# Reshaping a minibinder against a Sphingomonas Rhs protein

We start with an 86-residue helical minibinder, lying across a helix and neighboring loops of its target, the type IV secretion protein Rhs from an unclassified Sphingomonas. All the structures and binding effects here are computed predictions; none has been measured.

Target sequence: MTDDKNTRLLTIGELREAQWVYGPNIDFKSVIVHRGRYAFWQPATTAMAPDGEVYFPETIYLGDFSITPSAMSLLIHELAHVWQIQSGVWLKMTRLFEGGVYDYGELSLERKLQSYTVEQQASIIADWYLTRHRLKTQHGTASPETYETVVRRALPVKR

Starting design: MKEEIKEELKKPGLSLEERLDKLFSYVESQKAQGKYPTYEEKKALLEVILGRKLSKSDFSPEGLRSPEFEEKFEKLMEEYKKKQSQ

Here is the predicted structure of the unmutated complex.
């Protein structure tokens, strides 16, 4: 029997939106979405992806985050951590010493995405997704052109 | 810093990954209680795991985000095991 009550794969809608953002840079077949916390110490209002799977506590879990761009941006944020892990970043240790720094201020064309903290990177990608949908960014600011330039350097798609 | 976490981190038979996961879980558990371990406290616990002092160059922001970070710890742990056998 599958464990579909508390785990699932990405929905078709979630996958479509995530593929637009991340393209070939994530292996989506390995992504499991959990209804529940990674551990007892995970705050009830905070998502986490510390091991390459995504954990949404009950209070914030949705069966399909693609229902609105705001909901989808939460999943896009967590998928940045999946991308980081699949790219070889040892996320737990990096996060341990960087702390939870999400705000990136005004995004700089001169900085590579990977020079930001792991949470800032996720914030930048999720905020880019929000700007695509004409919504306000949550952790910093940039022109749409700046977001696209910085993010696509790190997440290249077909030529 | 509690002596209990130091004893858990030093427990024989654990892999490096298991010890580091325990450290991660401890820090996150403290934060969930409104306690925020300092950089120095986290570094001291990592030094307990590795059995040596760590330099500032071991923790450059760029290094922390690189795949080489894990390789660096594996090398340090090998040096630790070598000293333990002697």
């Amino acid at each position: 029997m599958t464990d579909d009550k508390n785990t699932r794969l990405l929905t078709i809608g979630e996958l479509r939106e995530a593929q637009w953002v991340y393209g070939p840079n994530i292996d989506f077949k390995s992504v499991i979405v959990h209804r529940g916390r990674y551990a007892f110490w995970q705050p009830a209002t905070t998502a986490m992806a510390p091991d390459g799977e995504v954990y949404f506590p009950e209070t914030i879990y949705l069966g399909d985050f693609s229902i609105t761009p705001s909901a989808m941006s939460l999943l896009i944020h967590e998928l940045a951590h999946v991308w980081q892990i699949q790219s070889g970043v040892w996320l737990k240790m990096t996060r341990l010493f960087e702390g939870g720094v999400y705000d990136y201020g005004e995004l700089s064309l001169e900085r590579k995405l990977q020079s930001y903290t792991v949470e800032q990177q996720a914030s930048i990608i999720a905020d880019w997704y929000l700007t695509r949908h004409r919504l306000k960014t949550q952790h910093g600011t940039a022109s749409p052109e700046t977001y696209e330039t910085v993010v696509r350097r790190a997440l290249p798609v077909k030529r | 810093m509690k002596e209990e976490i130091k004893e858990e981190l030093k427990k024989p038979g654990l892999s490096l990954e298991e010890r580091l996961d325990k450290l991660f879980s401890y820090v996150e558990s403290q934060k969930a209680q409104g306690k925020y371990p300092t950089y120095e406290e986290k570094k001291a616990l990592l030094e307990v795991i590795l059995g040596r002092k760590l330099s500032k160059s071991d923790f450059s922001p760029e290094g922390l985000r690189s795949p080489e970070f894990e390789e660096k710890f594996e090398k340090l742990m090998e040096e630790y095991k070598k000293k333990q056998s002697q």

The binder's second helix runs past the target's Trp41, Lys92 and Leu96. Its third helix meets Phe97, its fourth reaches Glu98 and Tyr116, and its fifth covers Trp90 and Met93. We compare each variant with the baseline, the best design so far.

## E70K

The binder's Glu70 rests against the target's Trp90, and this change reverses its charge. Predicted binding is improved, so we keep it.

Lys70 still touches Trp90, while the binder's Phe24 trades the target's Trp41 for Met93 and Leu96. A lysine's long chain and positive tip may suit an aromatic ring better than a carboxylate does.

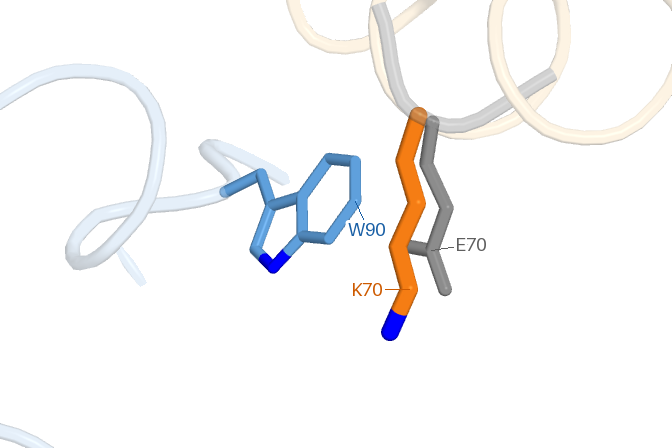
E70K is shown beside Trp90, with the old side chain gray, the new one orange and the target's residue blue. Here and below, any dashes link polar atoms that lie close in one sampled model; the description keeps to bonds found in a majority of the models.

## K2L and Y80Q

The binder's Lys2 and Tyr80, in the first and fifth helices, have no lasting contact with the target. Replacing both is predicted to boost binding, and the pair joins the baseline.

Neither new residue engages the target, though the binder's Phe24 returns to its earlier partners. The contacts don't explain the gain.

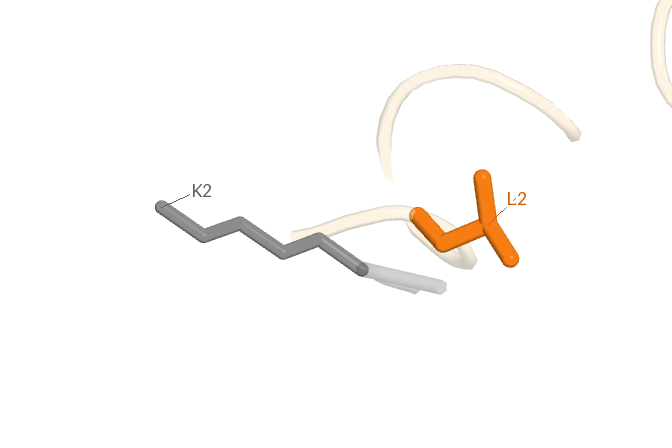
Here is K2L, with no target residue close enough to draw.

## K31D

In the binder's second helix, Lys31 sits near the target's Arg95, positive beside positive. With aspartate there, the variant underperforms in silico, and we keep lysine.

Asp31 finds no steady partner, and the binder's Phe24 and Ser29 lose the target's Trp41. That loss may outweigh any relief from repulsion.

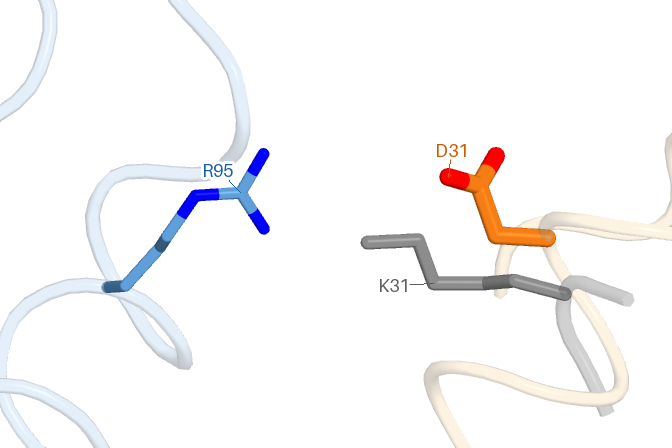
K31D appears with the target's Arg95.

## L23K, S29I and Y39W

The binder's Leu23, Ser29 and Tyr39 touch the target's Leu96, Trp41 and Phe97, respectively. Changing all three is predicted to be strongly deleterious, and the baseline stands.

No reliable binding pose emerges. Putting a charge against hydrophobic Leu96 is a plausible cause, but either bulkier replacement could contribute.

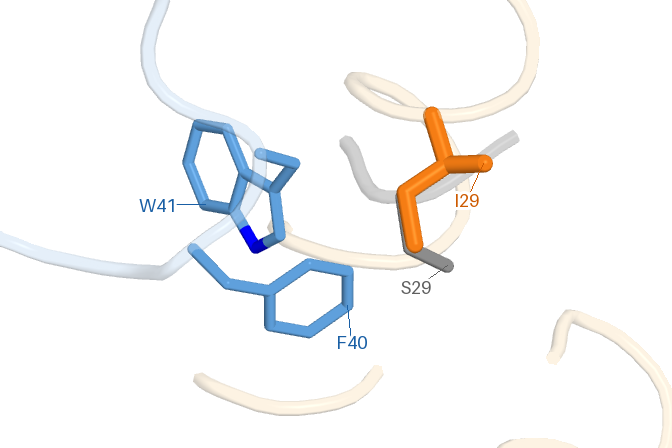
S29I is drawn with the target's Phe40 and Trp41.

## K56P, M77A and K81R

The binder's Lys56 lies in a loop, and Met77 and Lys81 in the fifth helix, all without steady target contacts. This variant is predicted to bind more tightly and becomes the baseline.

The replacements also stay off the interface. Proline may stiffen the loop, but we can't separate the three effects.

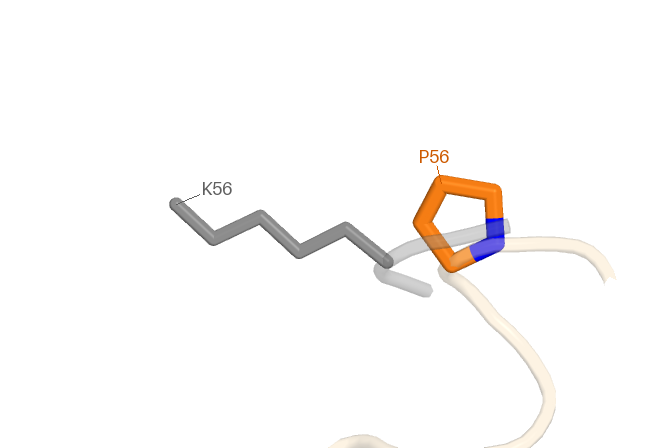
This is K56P, with no target residue within drawing distance.

## S25E, L64I and K70Y

On the binder, Ser25 touches the target's Trp41, Leu64 hydrogen-bonds through its backbone to Thr94, and Lys70 leans on Trp90. Together, the changes are predicted to diminish binding, so we drop them.

Yet Glu25 adds a hydrogen bond to Trp41, Ile64 adds packing against Thr94, and Tyr70 retains Trp90. The contacts leave this loss unexplained.

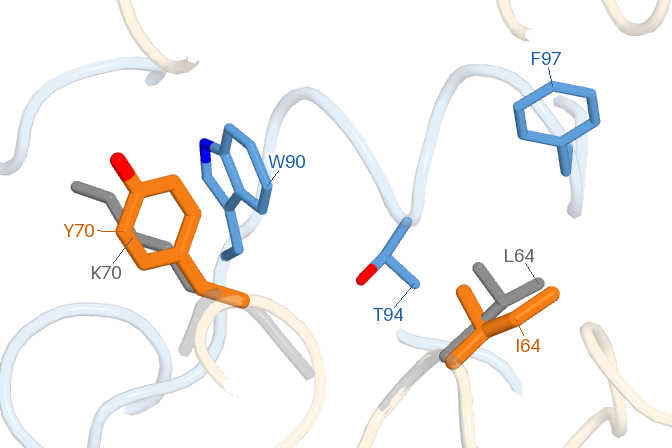
L64I and K70Y appear with the target's Trp90, Thr94 and Phe97.

## R65Y

From the binder's fourth helix, Arg65 forms a salt bridge with the target's Glu98 and hydrogen-bonds to the backbone of Gln114, Ser115 and Tyr116. With tyrosine, predicted binding is sharply reduced. Arginine stays.

The pose shifts, with Tyr65 instead meeting the target's Trp90, Met93 and Thr94. Tyrosine probably cannot replace arginine's combination of reach, positive charge and hydrogen-bond donors.

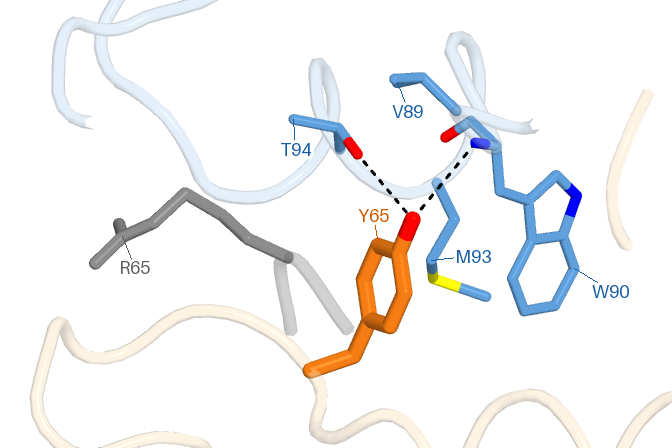
R65Y is shown with the target's Val89, Trp90, Met93 and Thr94, the old binder laid onto the new pose.

## K31E and L64V

We return to the binder's Lys31, near the target's Arg95, and Leu64, whose backbone bonds to Thr94. This pair is predicted to bind more weakly and is set aside.

Glu31 does form a salt bridge with Arg95, and Val64 touches Thr94 and Phe97. But the binder's Phe24 leaves the target's Trp41 and Pro50. Both variants with an acid at position 31 lose that Trp41 contact, suggesting a less favorable seat for the second helix.

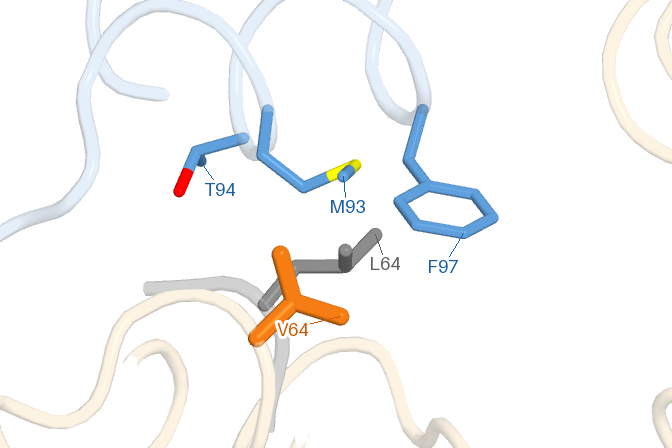
L64V is drawn with the target's Met93, Thr94 and Phe97.

## R19K and L64V

Now the same change beside the target's Thr94 accompanies one at the binder's Arg19, which has no steady partner. The variant underperforms in silico, leaving the baseline in place.

Val64 keeps the backbone bond and touches the target's Phe97, while the binder's Tyr39 and Lys42 lose that ring. Valine and isoleucine branch near the backbone and may suit this helix less well than leucine, though neither is tested alone.

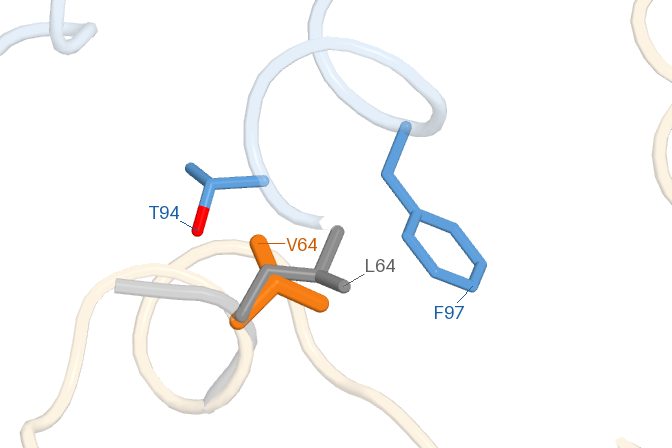
Here L64V appears with the target's Thr94 and Phe97.

## L23H and Y39I

The binder's Leu23 and Tyr39 press against the target's Leu96 and Phe97, respectively. These changes are predicted to diminish binding greatly, and neither is kept.

His23 still reaches Leu96, but Ile39 only grazes Phe97. A more polar residue and a shorter one probably cover this hydrophobic patch poorly.

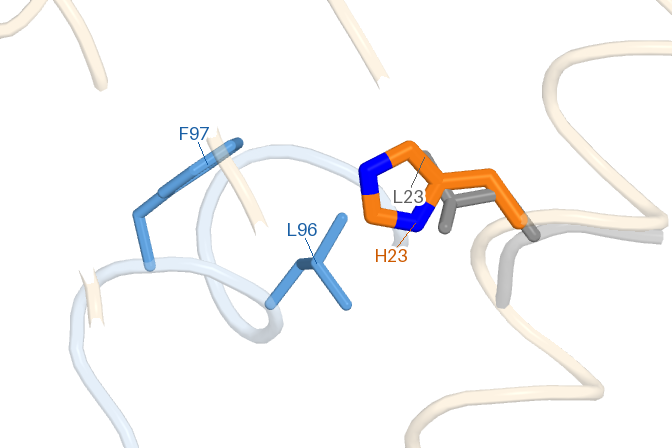
L23H is shown beside the target's Leu96 and Phe97.

## K42W and F69M

The binder's Lys42 lies along the target's Leu96 and Phe97, hydrogen-bonding to the Leu96 backbone, while its Phe69 touches Trp90 and Met93. Predicted binding is greatly reduced, so the baseline holds.

The variant cannot be placed with confidence. Tryptophan may be too bulky for lysine's slot, although losing the Phe69 ring could also matter.

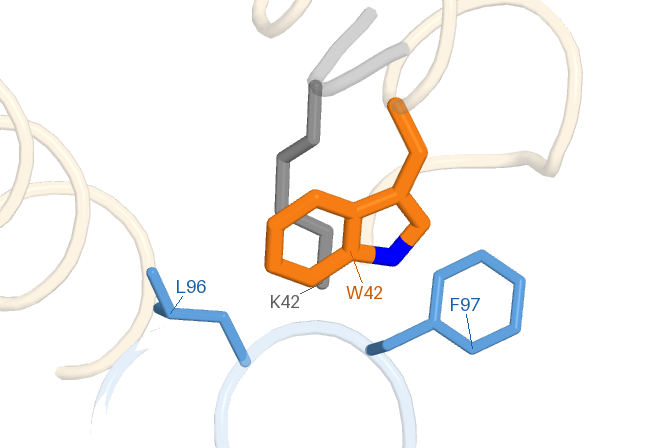
K42W appears with the target's Leu96 and Phe97.

## E28M and K70Y

The binder's Glu28 and Lys70 each rest on a target tryptophan, Trp41 and Trp90. Replacing them is predicted to be deleterious, and we keep both.

Met28 and Tyr70 retain those partners, so the contacts offer little explanation. Both variants containing K70Y lose ground, hinting that Trp90 prefers a positive neighbor here.

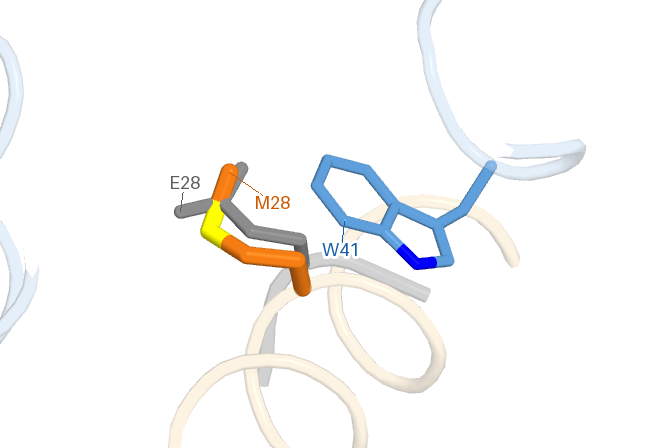
E28M is drawn beside the target's Trp41.

## K43R and L46K

In the binder's third helix, Lys43 just brushes the target's Phe97, while Leu46 sits against Met93 and Phe97. This variant is predicted to bind far more weakly and is discarded.

Arg43 has no steady contact, and Lys46 keeps only Phe97. The binder's Tyr39 loses that ring, and its Lys42 loses the hydrogen bond to Leu96. A charge at position 46 probably unsettles this hydrophobic cluster.

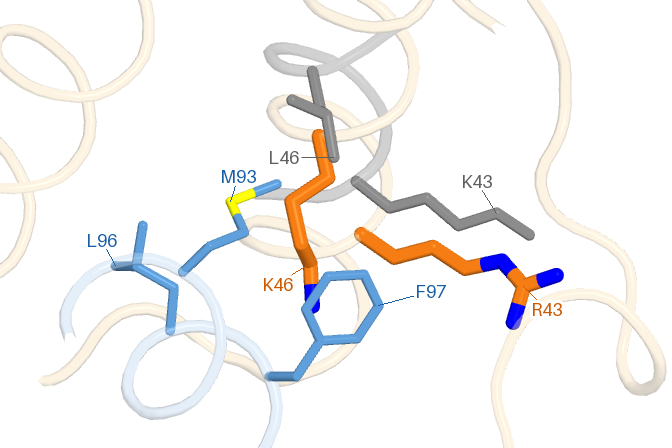
L46K and K43R appear with the target's Met93, Leu96 and Phe97.

## R19K and D58E

The binder's Arg19, in the second helix, and Asp58, in a loop, make no lasting target contact. These charge-preserving changes are predicted to be beneficial, and we carry both forward.

Neither replacement engages the target, but the binder's Leu64 now nestles against Thr94 and Phe97, while its Phe69 loses Met93. The benefit may be indirect. It also makes L64V the likelier liability in the earlier pairing with R19K.

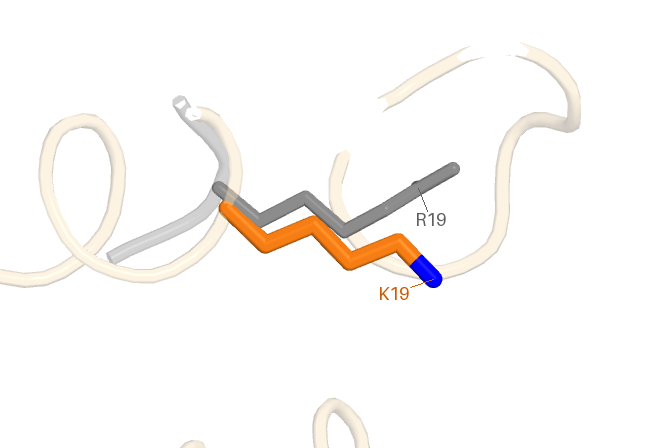
Here is R19K, with no target residue near enough to show.

## G63I

Gly63, in the binder's fourth helix, has no steady target partner. Isoleucine there is predicted to diminish binding, so glycine remains.

Ile63 gains no contact, and the binder's Arg65 loses the target's Val118. Added bulk may disturb how this stretch presents the arginine.

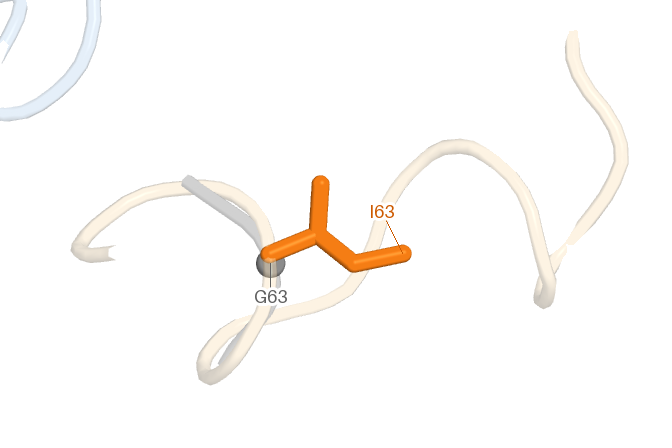
G63I is shown with no target residue in drawing range.

## E28K and K42F

The binder's Glu28 touches the target's Trp41, and its Lys42 holds Leu96 and Phe97. The variant badly underperforms in silico and is not kept.

There is no dependable pose to inspect. Both variants with an aromatic residue at position 42 share that fate, suggesting that lysine's slim chain and hydrogen bond matter, though each carries a second change.

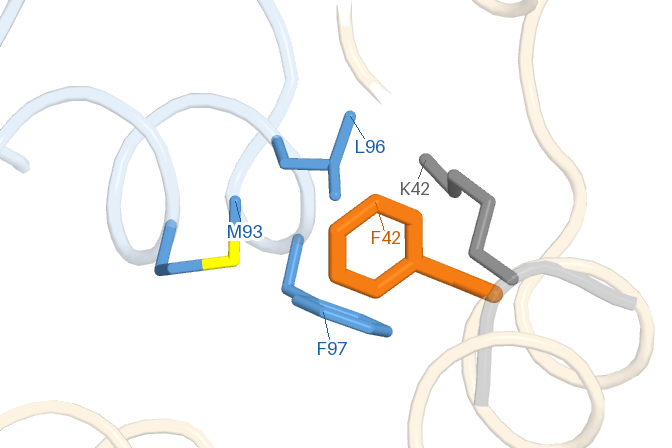
K42F appears with the target's Met93, Leu96 and Phe97, the variant laid onto the earlier design's pose.

## K2L, R19K, K56P, D58E, E70K, M77A, Y80Q and K81R together

The best design carries these eight changes and is predicted to bind far more tightly than the start, with a confidently modelled interface. Of the changed residues, only Lys70 steadily touches the target.

Final design: MLEEIKEELKKPGLSLEEKLDKLFSYVESQKAQGKYPTYEEKKALLEVILGRKLSPSEFSPEGLRSPEFKEKFEKLAEEQRKKQSQ

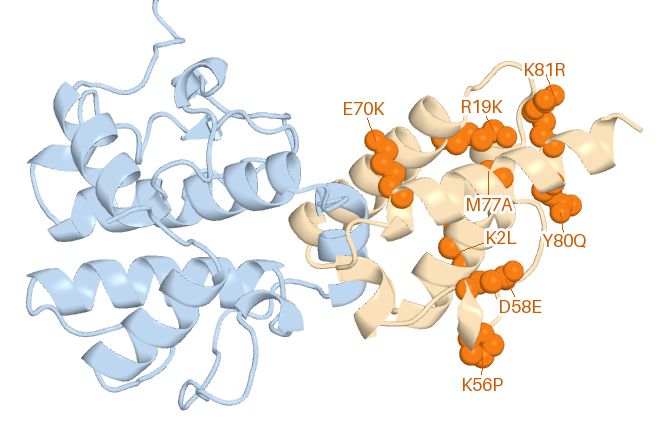
The whole final complex shows the target in pale blue, the binder in pale orange and the side chains that differ from the start as orange spheres.

So what does this target want? The predictions favor hydrophobic cover for its Leu96 and Phe97, supplied by the binder's Leu23, Tyr39, Leu46 and Leu64. They favor two long, positive hydrogen-bond donors on the binder: Lys42 for the target's Leu96 backbone, and Arg65 for Glu98 and the backbone from Gln114 to Tyr116. The binder's Phe24 and Glu28 lie against the target's Trp41, while its Phe69, Lys70 and Phe73 surround Trp90.

On the binder, the predictions argue against tyrosine at 65, acids at 31 and isoleucine at 63. With less certainty, because the changes come in combinations, they disfavor polar or charged residues at 23 and 46, aromatics at 42, tyrosine at 70, and branching near the backbone at 64.